A glutamine sits amid the helical surface of this target, offering its amide to the backbone of a nanobody's loops, with small alanines, greasy side chains and charged residues spread around it. The protein is the bacterial large ribosomal subunit protein uL29.

Target sequence: MKKEEIKELSIQELTAQIEAAEKAYRELKVAHAISPVDNPAKITKDRREIARLKTVLRQKEIAAAKEAASEVK

Starting nanobody: EVQLVESGGGLVQPGGSLRLSCAASGFSIKYFAMAWFRQAPGKEREGVSGILRLIDVTYYADSVKGRFTISSDNAKNTVYLQMNSLRPEDTAVYYCARLLGGDPSALNPNDADYWGKGTLVTVSS

Here is the predicted structure of the unmutated complex.
Amino acid sequence: MKKEEIKELSIQELTAQIEAAEKAYRELKVAHAISPVDNPAKITKDRREIARLKTVLRQKEIAAAKEAASEVK
Amino acid sequence: EVQLVESGGGLVQPGGSLRLSCAASGFSIKYFAMAWFRQAPGKEREGVSGILRLIDVTYYADSVKGRFTISSDNAKNTVYLQMNSLRPEDTAVYYCARLLGGDPSALNPNDADYWGKGTLVTVSS
Repeated sequence: MKKEEIKELSIQELTAQIEAAEKAYRELKVAHAISPVDNPAKITKDRREIARLKTVLRQKEIAAAKEAASEVK
Repeated sequence: EVQLVESGGGLVQPGGSLRLSCAASGFSIKYFAMAWFRQAPGKEREGVSGILRLIDVTYYADSVKGRFTISSDNAKNTVYLQMNSLRPEDTAVYYCARLLGGDPSALNPNDADYWGKGTLVTVSS
């Protein structure tokens, strides 16, 4: 489902949403450890969704660093 | 531009139900924490329910747990609040908000970066 929509997010928006999602994910992992009858595939799916956001953030950070380096000329 | 437009408010008897909608534009709700807040006359705005669609997590204030259900439809870019077993103390203007940063489980209005104009819900016998 990754589309142009995720690439429209700013570095600030991605950073904030990754932080919010990681907090929620830590709580889900604690709840799963206490009651492991929950769907363990969700834990893996959620980790992958967060990683997708991190990948886009990293790509944007690399592009911004490259742009800053070329402006030194 | 980011816009949030609430609808579905109205007058309902105690024990009744309403479904609020929040149509979002200018961003995709899948990638943001979204929340409903409410403000009764003379009271401070308080968190009601939130959803983090990216990992399918929902939050509820204790006063509404078991009665209200938050959901979303990413294709319509719309967040819903199903309100059942309504009580007179649920009377308020209900606001949709986009949260940016912070702890979404806190349902903190200071984490909101965009607000809708609100929709009035009145529960009276």

All the structures and binding outcomes here are computational estimates, and none has been measured. Numbering runs sequentially along each chain, with no antibody scheme.

That glutamine is the target's Gln17, which hydrogen-bonds to the backbone of the binder's Ala33 and Leu99. From CDR1, Tyr31 rests on the target's Glu5, Ile6, Leu9 and Leu53. CDR2 covers Ala21 and the helix running from Lys42 to Leu53, while CDR3 follows the stretch from Glu13 to Glu27. Every substitution is in the binder, and each mutant is compared with the working design, the best so far, which is initially the starting nanobody.

What happens with S28A+D56N, in CDR1 and CDR2? The pair is predicted to be harmless. Position 28 only grazes the target's Glu5 as either serine or alanine. Asp56 had a salt bridge to the target's Lys45, and the neutral Asn56 finds no lasting partner, so that bridge seems dispensable in this combination.

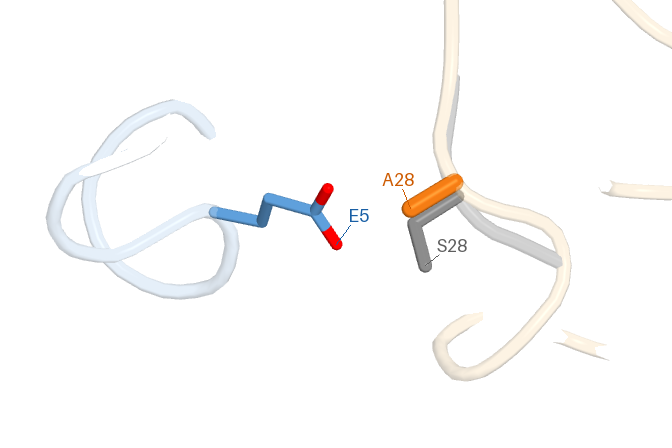
S28A beside the target's Glu5, with the old side chain in gray, the new one in orange and target residues in blue. In every panel, a dashed line is a polar contact in that particular model; only those that persist from model to model count as bonds in the text.

Does K30R, in CDR1, make a difference? It scores level with the working design. Lysine and arginine are both long and positive, and each makes only glancing contact with the target's Glu49.

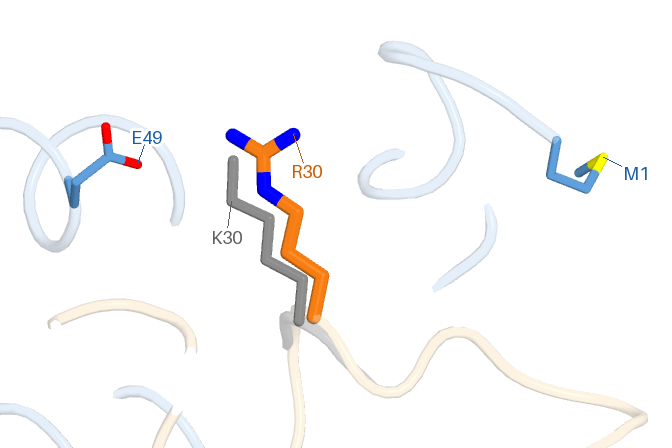
K30R with the target's Met1 and Glu49.

How does CDR2 take L54M+Y59F? Predicted binding is about the same. Leu54 lay against the target's Glu49 and Leu53, whereas the flexible Met54 touches Gln17 and Leu53. Phe59 settles onto Ala24, which the tyrosine hardly reached, while the binder's Ile55 lets go of Ala24 and Tyr25. It looks like an even trade of nonpolar contacts.

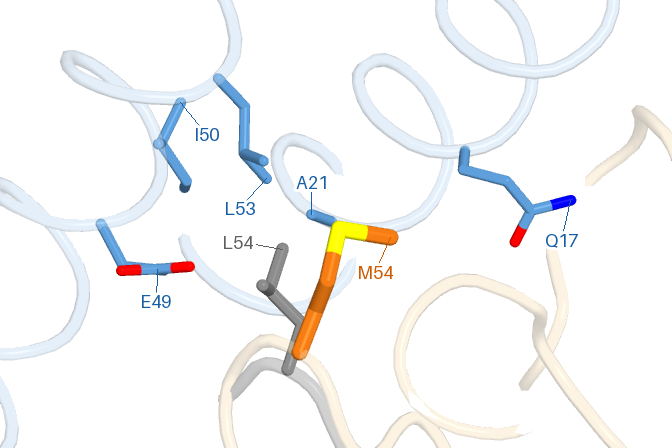
L54M with the target's Gln17, Ala21, Glu49, Ile50 and Leu53.

What about L100D, in CDR3? This mutant is predicted to bind far worse. Leu100 lay across the target's Glu13 and Ala16, but with aspartate no reliable bound arrangement emerges. Plausibly, a short, negative side chain both gives up the nonpolar contact and repels the glutamate.

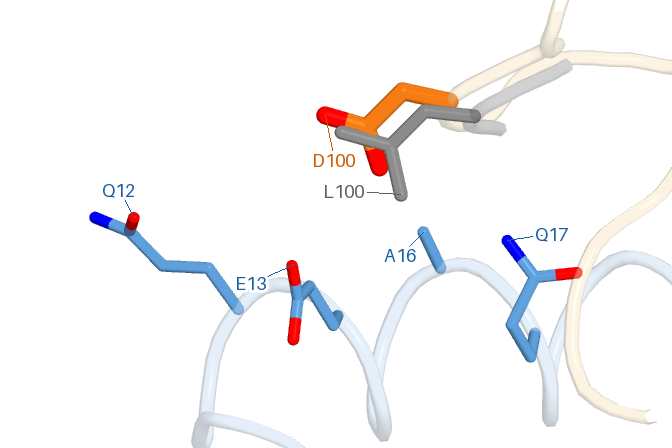
L100D with the target's Gln12, Glu13, Ala16 and Gln17.

And G102I, further along the same loop? It underperforms in silico. Gly102 just brushed the target's Ala20 and Lys23, and the isoleucine mutant cannot be placed with confidence. A branched side chain may crowd the helix or favor a different loop shape, though there are no contacts to confirm either idea.

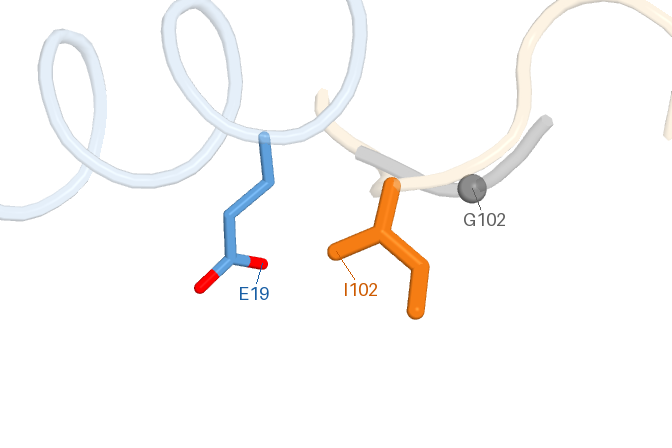
G102I with the target's Glu19.

What does D103Y do to CDR3? It makes no appreciable difference in silico. Asp103 leaned on the target's Lys23, close to the like charge of Glu27. Tyr103 contacts both and hydrogen-bonds to Arg26, and the binder's Ser105 gains a hydrogen bond to Glu27. A richer set of contacts does not necessarily mean better predicted binding.

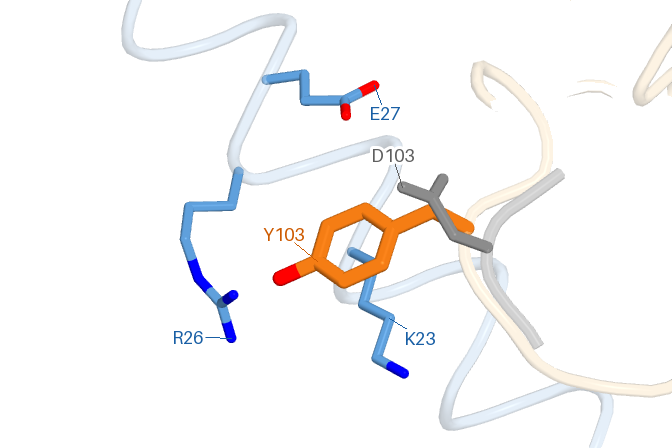
D103Y with the target's Lys23, Arg26 and Glu27.

How does A33L+L54F, spanning CDR1 and CDR2, fare? It outperforms the working design in silico and takes its place. Leu33 keeps the backbone hydrogen bond that alanine made to the target's Gln17. Phe54 retains leucine's contacts with Glu49 and Leu53 and adds Ala21 and Ile50, bridging the helices, while the binder's Ile55 again leaves Ala24 and Tyr25. A ring suits such a nonpolar patch, but the substitutions arrived together and neither can claim the credit alone.

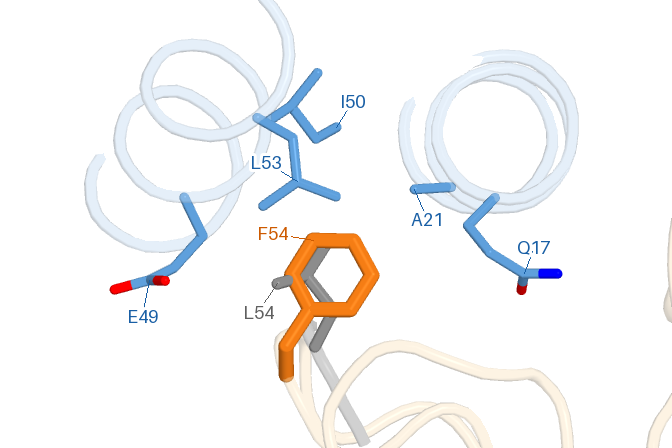
L54F with the target's Gln17, Ala21, Glu49, Ile50 and Leu53.

What comes of G102P, back in CDR3? It is predicted to be helpful and is carried forward. Gly102 had no stable contact in the working design, whereas Pro102 sits against the target's Glu19. The binder's Asp103 also gains a salt bridge to Lys23, although Leu100 slips off Gln12 and Glu13. Since isoleucine did poorly here, the benefit probably comes from proline's compact ring and constrained backbone more than from added bulk.

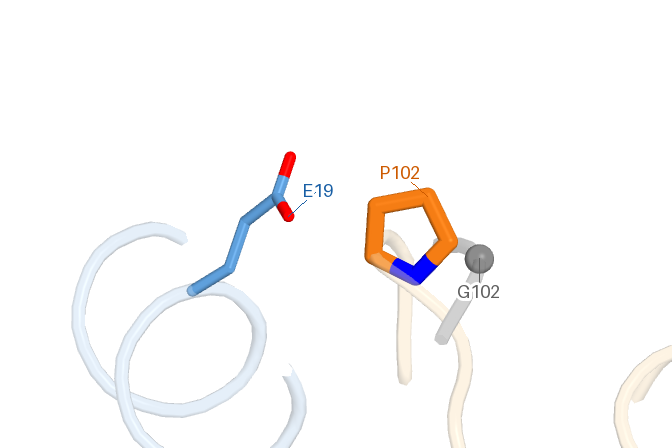
G102P with the target's Glu19.

What is the effect of D56Y+V57M, in CDR2? The mutant scores below the working design. Tyr56 gives up the salt bridge to the target's Lys45 and merely skims Lys42. Met57 makes firmer contact with Ala24 than valine did, but the bridge from the binder's Asp103 to Lys23 disappears. This mutant alone cannot say which substitution is responsible.

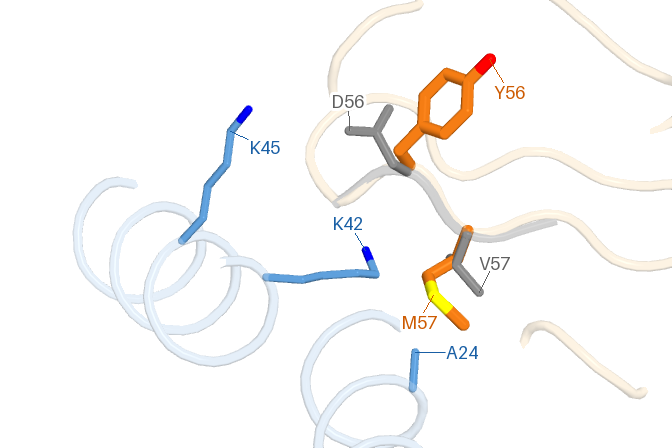
D56Y+V57M with the target's Ala24, Lys42 and Lys45.

How about I55L, a swap of isomers in CDR2? It is predicted to be harmful. Both residues touch the target's Ala21 and Asp46 and make a backbone hydrogen bond to Lys42, so the contacts do not explain the drop. The position of the side chain's branch may matter to the fit.

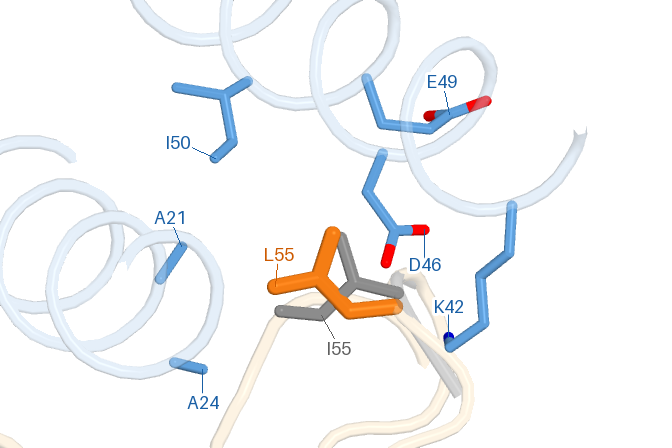
I55L with the target's Ala21, Ala24, Lys42, Asp46, Glu49 and Ile50.

Where does F54N+L100N, in CDR2 and CDR3, land? It scores far below the working design and yields no trustworthy model of the complex. Phe54 had covered the target's Ala21, Glu49, Ile50 and Leu53, and Leu100 had covered Ala16. Small polar amides are likely poor replacements on those surfaces, though the blame cannot be divided between them.

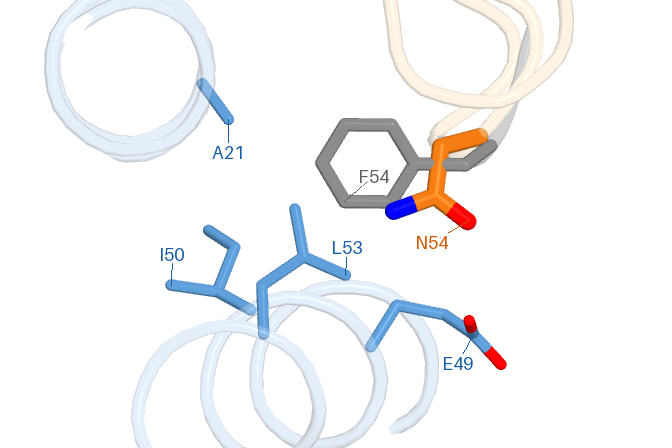
F54N, laid onto the earlier design's pose, with the target's Ala21, Glu49, Ile50 and Leu53.

What does D56Y do by itself? It is predicted to bind worse, so it can do harm without V57M. Once more the bridge to the target's Lys45 gives way to a faint touch on Lys42. Asparagine also lost that bridge, with no net cost alongside S28A, which suggests that the bulky ring is part of the problem.

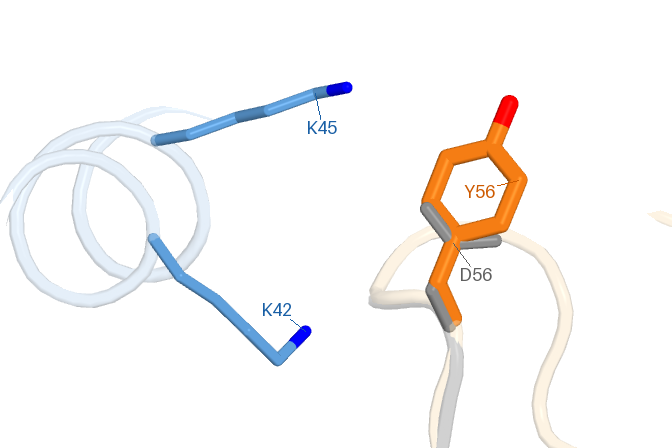
D56Y with the target's Lys42 and Lys45.

How does CDR3 respond to P104G? The mutant underperforms in silico. Pro104 nestled against the target's Ala20 and Lys23, while glycine holds on to nothing. The binder's Pro102 also loses Glu19 and Tyr31 loses Leu9, although Leu100 regains Glu13. Removing the ring probably costs both a contact surface and some loop stiffness.

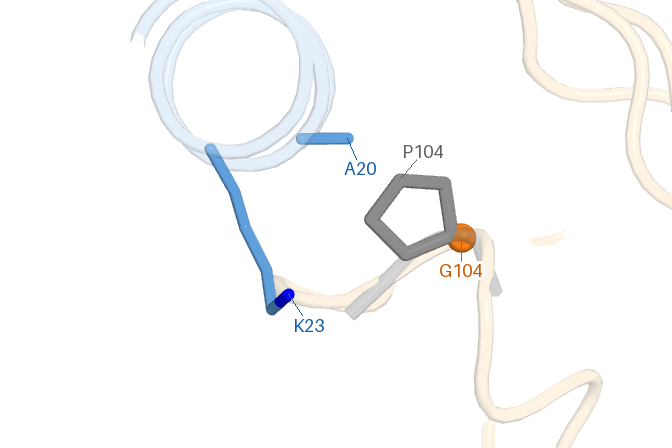
P104G with the target's Ala20 and Lys23.

And G101D, in the same loop? It is predicted to be very harmful. Gly101 passed lightly over the target's Ala16 and Ala20, and the aspartate mutant has no dependable docked position. There may be little room for a side chain here, especially a negative one near the target's Glu19.

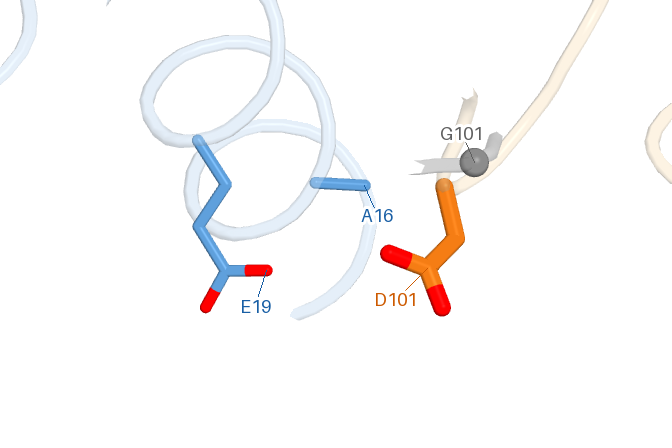
G101D with the target's Ala16 and Glu19.

What happens when CDR3 receives L100M? This mutant is predicted to bind better and becomes the working design. By this stage Leu100 rested only on the target's Ala16, whereas Met100 reaches Gln12 and Glu13 as well. A long, unbranched, uncharged side chain can presumably lie along their carbon stems in a way that aspartate or asparagine cannot.

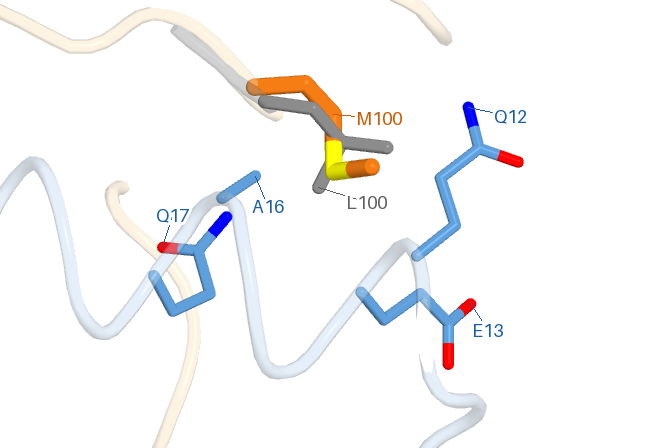
L100M with the target's Gln12, Glu13, Ala16 and Gln17.

How does Y31S+L52F, in CDR1 and CDR2, compare? It underperforms by a wide margin in silico. Tyr31 spanned the target's Glu5, Ile6, Leu9 and Leu53, but the small Ser31 touches just Met1 and Leu9. Phe52 adds Ala20 to leucine's contact with Ala21, and the binder's Lys30 gains a salt bridge to Glu5, without making up the difference. Losing the tyrosine ring is the likelier cause, though neither substitution is tested alone.

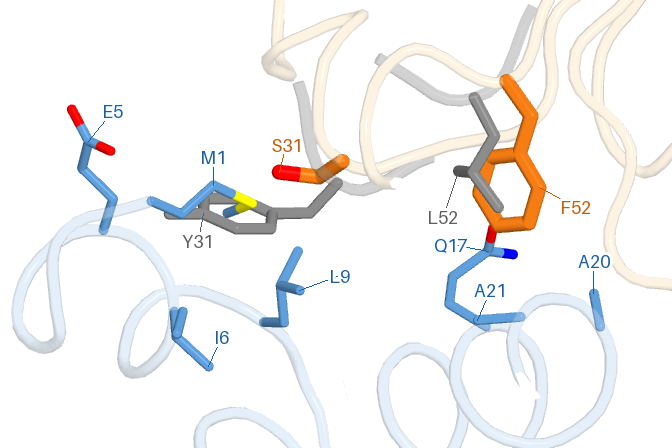
Y31S+L52F with the target's Met1, Glu5, Ile6, Leu9, Gln17, Ala20 and Ala21.

What if F54L restores the original CDR2 residue? The reversal is predicted to be harmless, and the working design keeps Phe54. Leu54 holds the target's Glu49 and Leu53 but loses Ala21 and Ile50, while the binder's Ile55 shifts from Ala21 to Ala24 and Tyr25. These neighbors appear to compensate for each other. Leu33 may therefore have contributed to the earlier gain, although it is never tried alone.

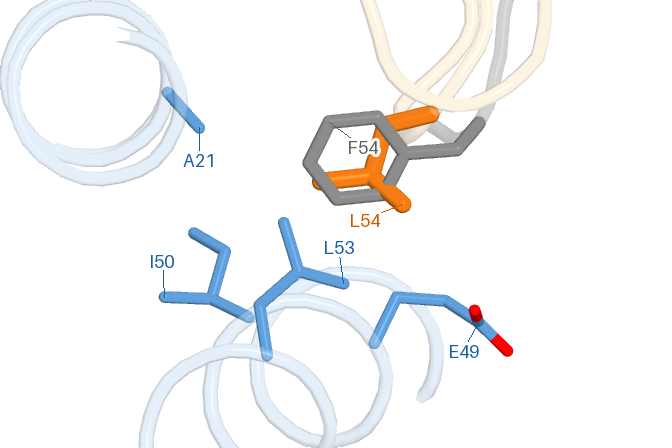
F54L with the target's Ala21, Glu49, Ile50 and Leu53.

And the combination K30R+F54L? It scores on a par with the working design and is not adopted. Leu54 and Ile55 rearrange as before. Where Lys30 had no regular partner, Arg30 forms a salt bridge with the target's Glu49, but it also approaches the positive Arg52, and the binder's Asp56 loses Lys45. The electrostatic gains and losses may cancel.

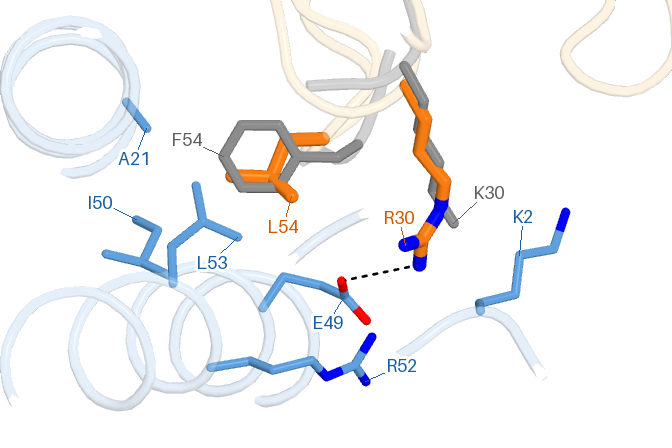
K30R+F54L with the target's Lys2, Ala21, Glu49, Ile50, Arg52 and Leu53.

The best design overall carries A33L+L54F+L100M+G102P. It is predicted to bind far better than the starting nanobody, with a confidently modelled interface.

Final nanobody: EVQLVESGGGLVQPGGSLRLSCAASGFSIKYFLMAWFRQAPGKEREGVSGILRFIDVTYYADSVKGRFTISSDNAKNTVYLQMNSLRPEDTAVYYCARLMGPDPSALNPNDADYWGKGTLVTVSS

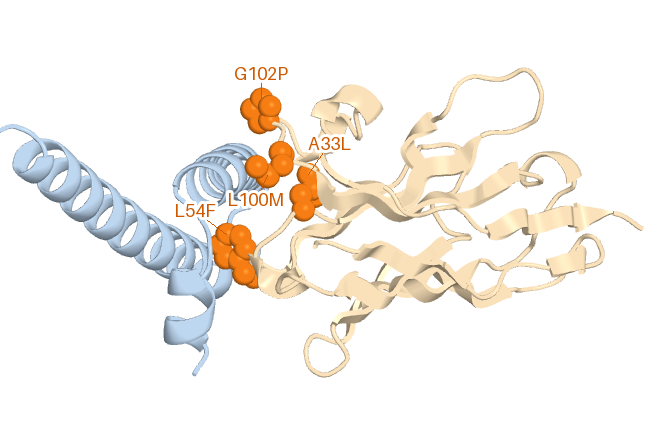
The whole final complex, with the target in pale blue, the binder in pale orange and side chains that differ from the start as orange spheres.

For this target, the predictions favor nonpolar coverage around a polar center. In the model, the backbone at binder positions 33 and 99 hydrogen-bonds to the target's Gln17, with the binder's Phe32 alongside and Arg98 paired with the target's Glu13. Around that center, the favored binder has tyrosine at 31 over Ile6, Leu9 and Leu53, leucine at 33 and 52, phenylalanine or leucine at 54, and isoleucine at 55. In CDR3 it has methionine at 100 along Gln12, Glu13 and Ala16, glycine at 101, and prolines at 102 and 104.

The predictions argue against aspartate at 100 or 101, asparagines at 54 and 100 together, and serine at 31 combined with phenylalanine at 52. They also disfavor leucine at 55, tyrosine at 56, isoleucine at 102 and glycine at 104. Positions 28, 30, 59 and 103 look more forgiving, and extra salt bridges or hydrogen bonds at the rim appear to count for less than side chains that fit closely against the helices.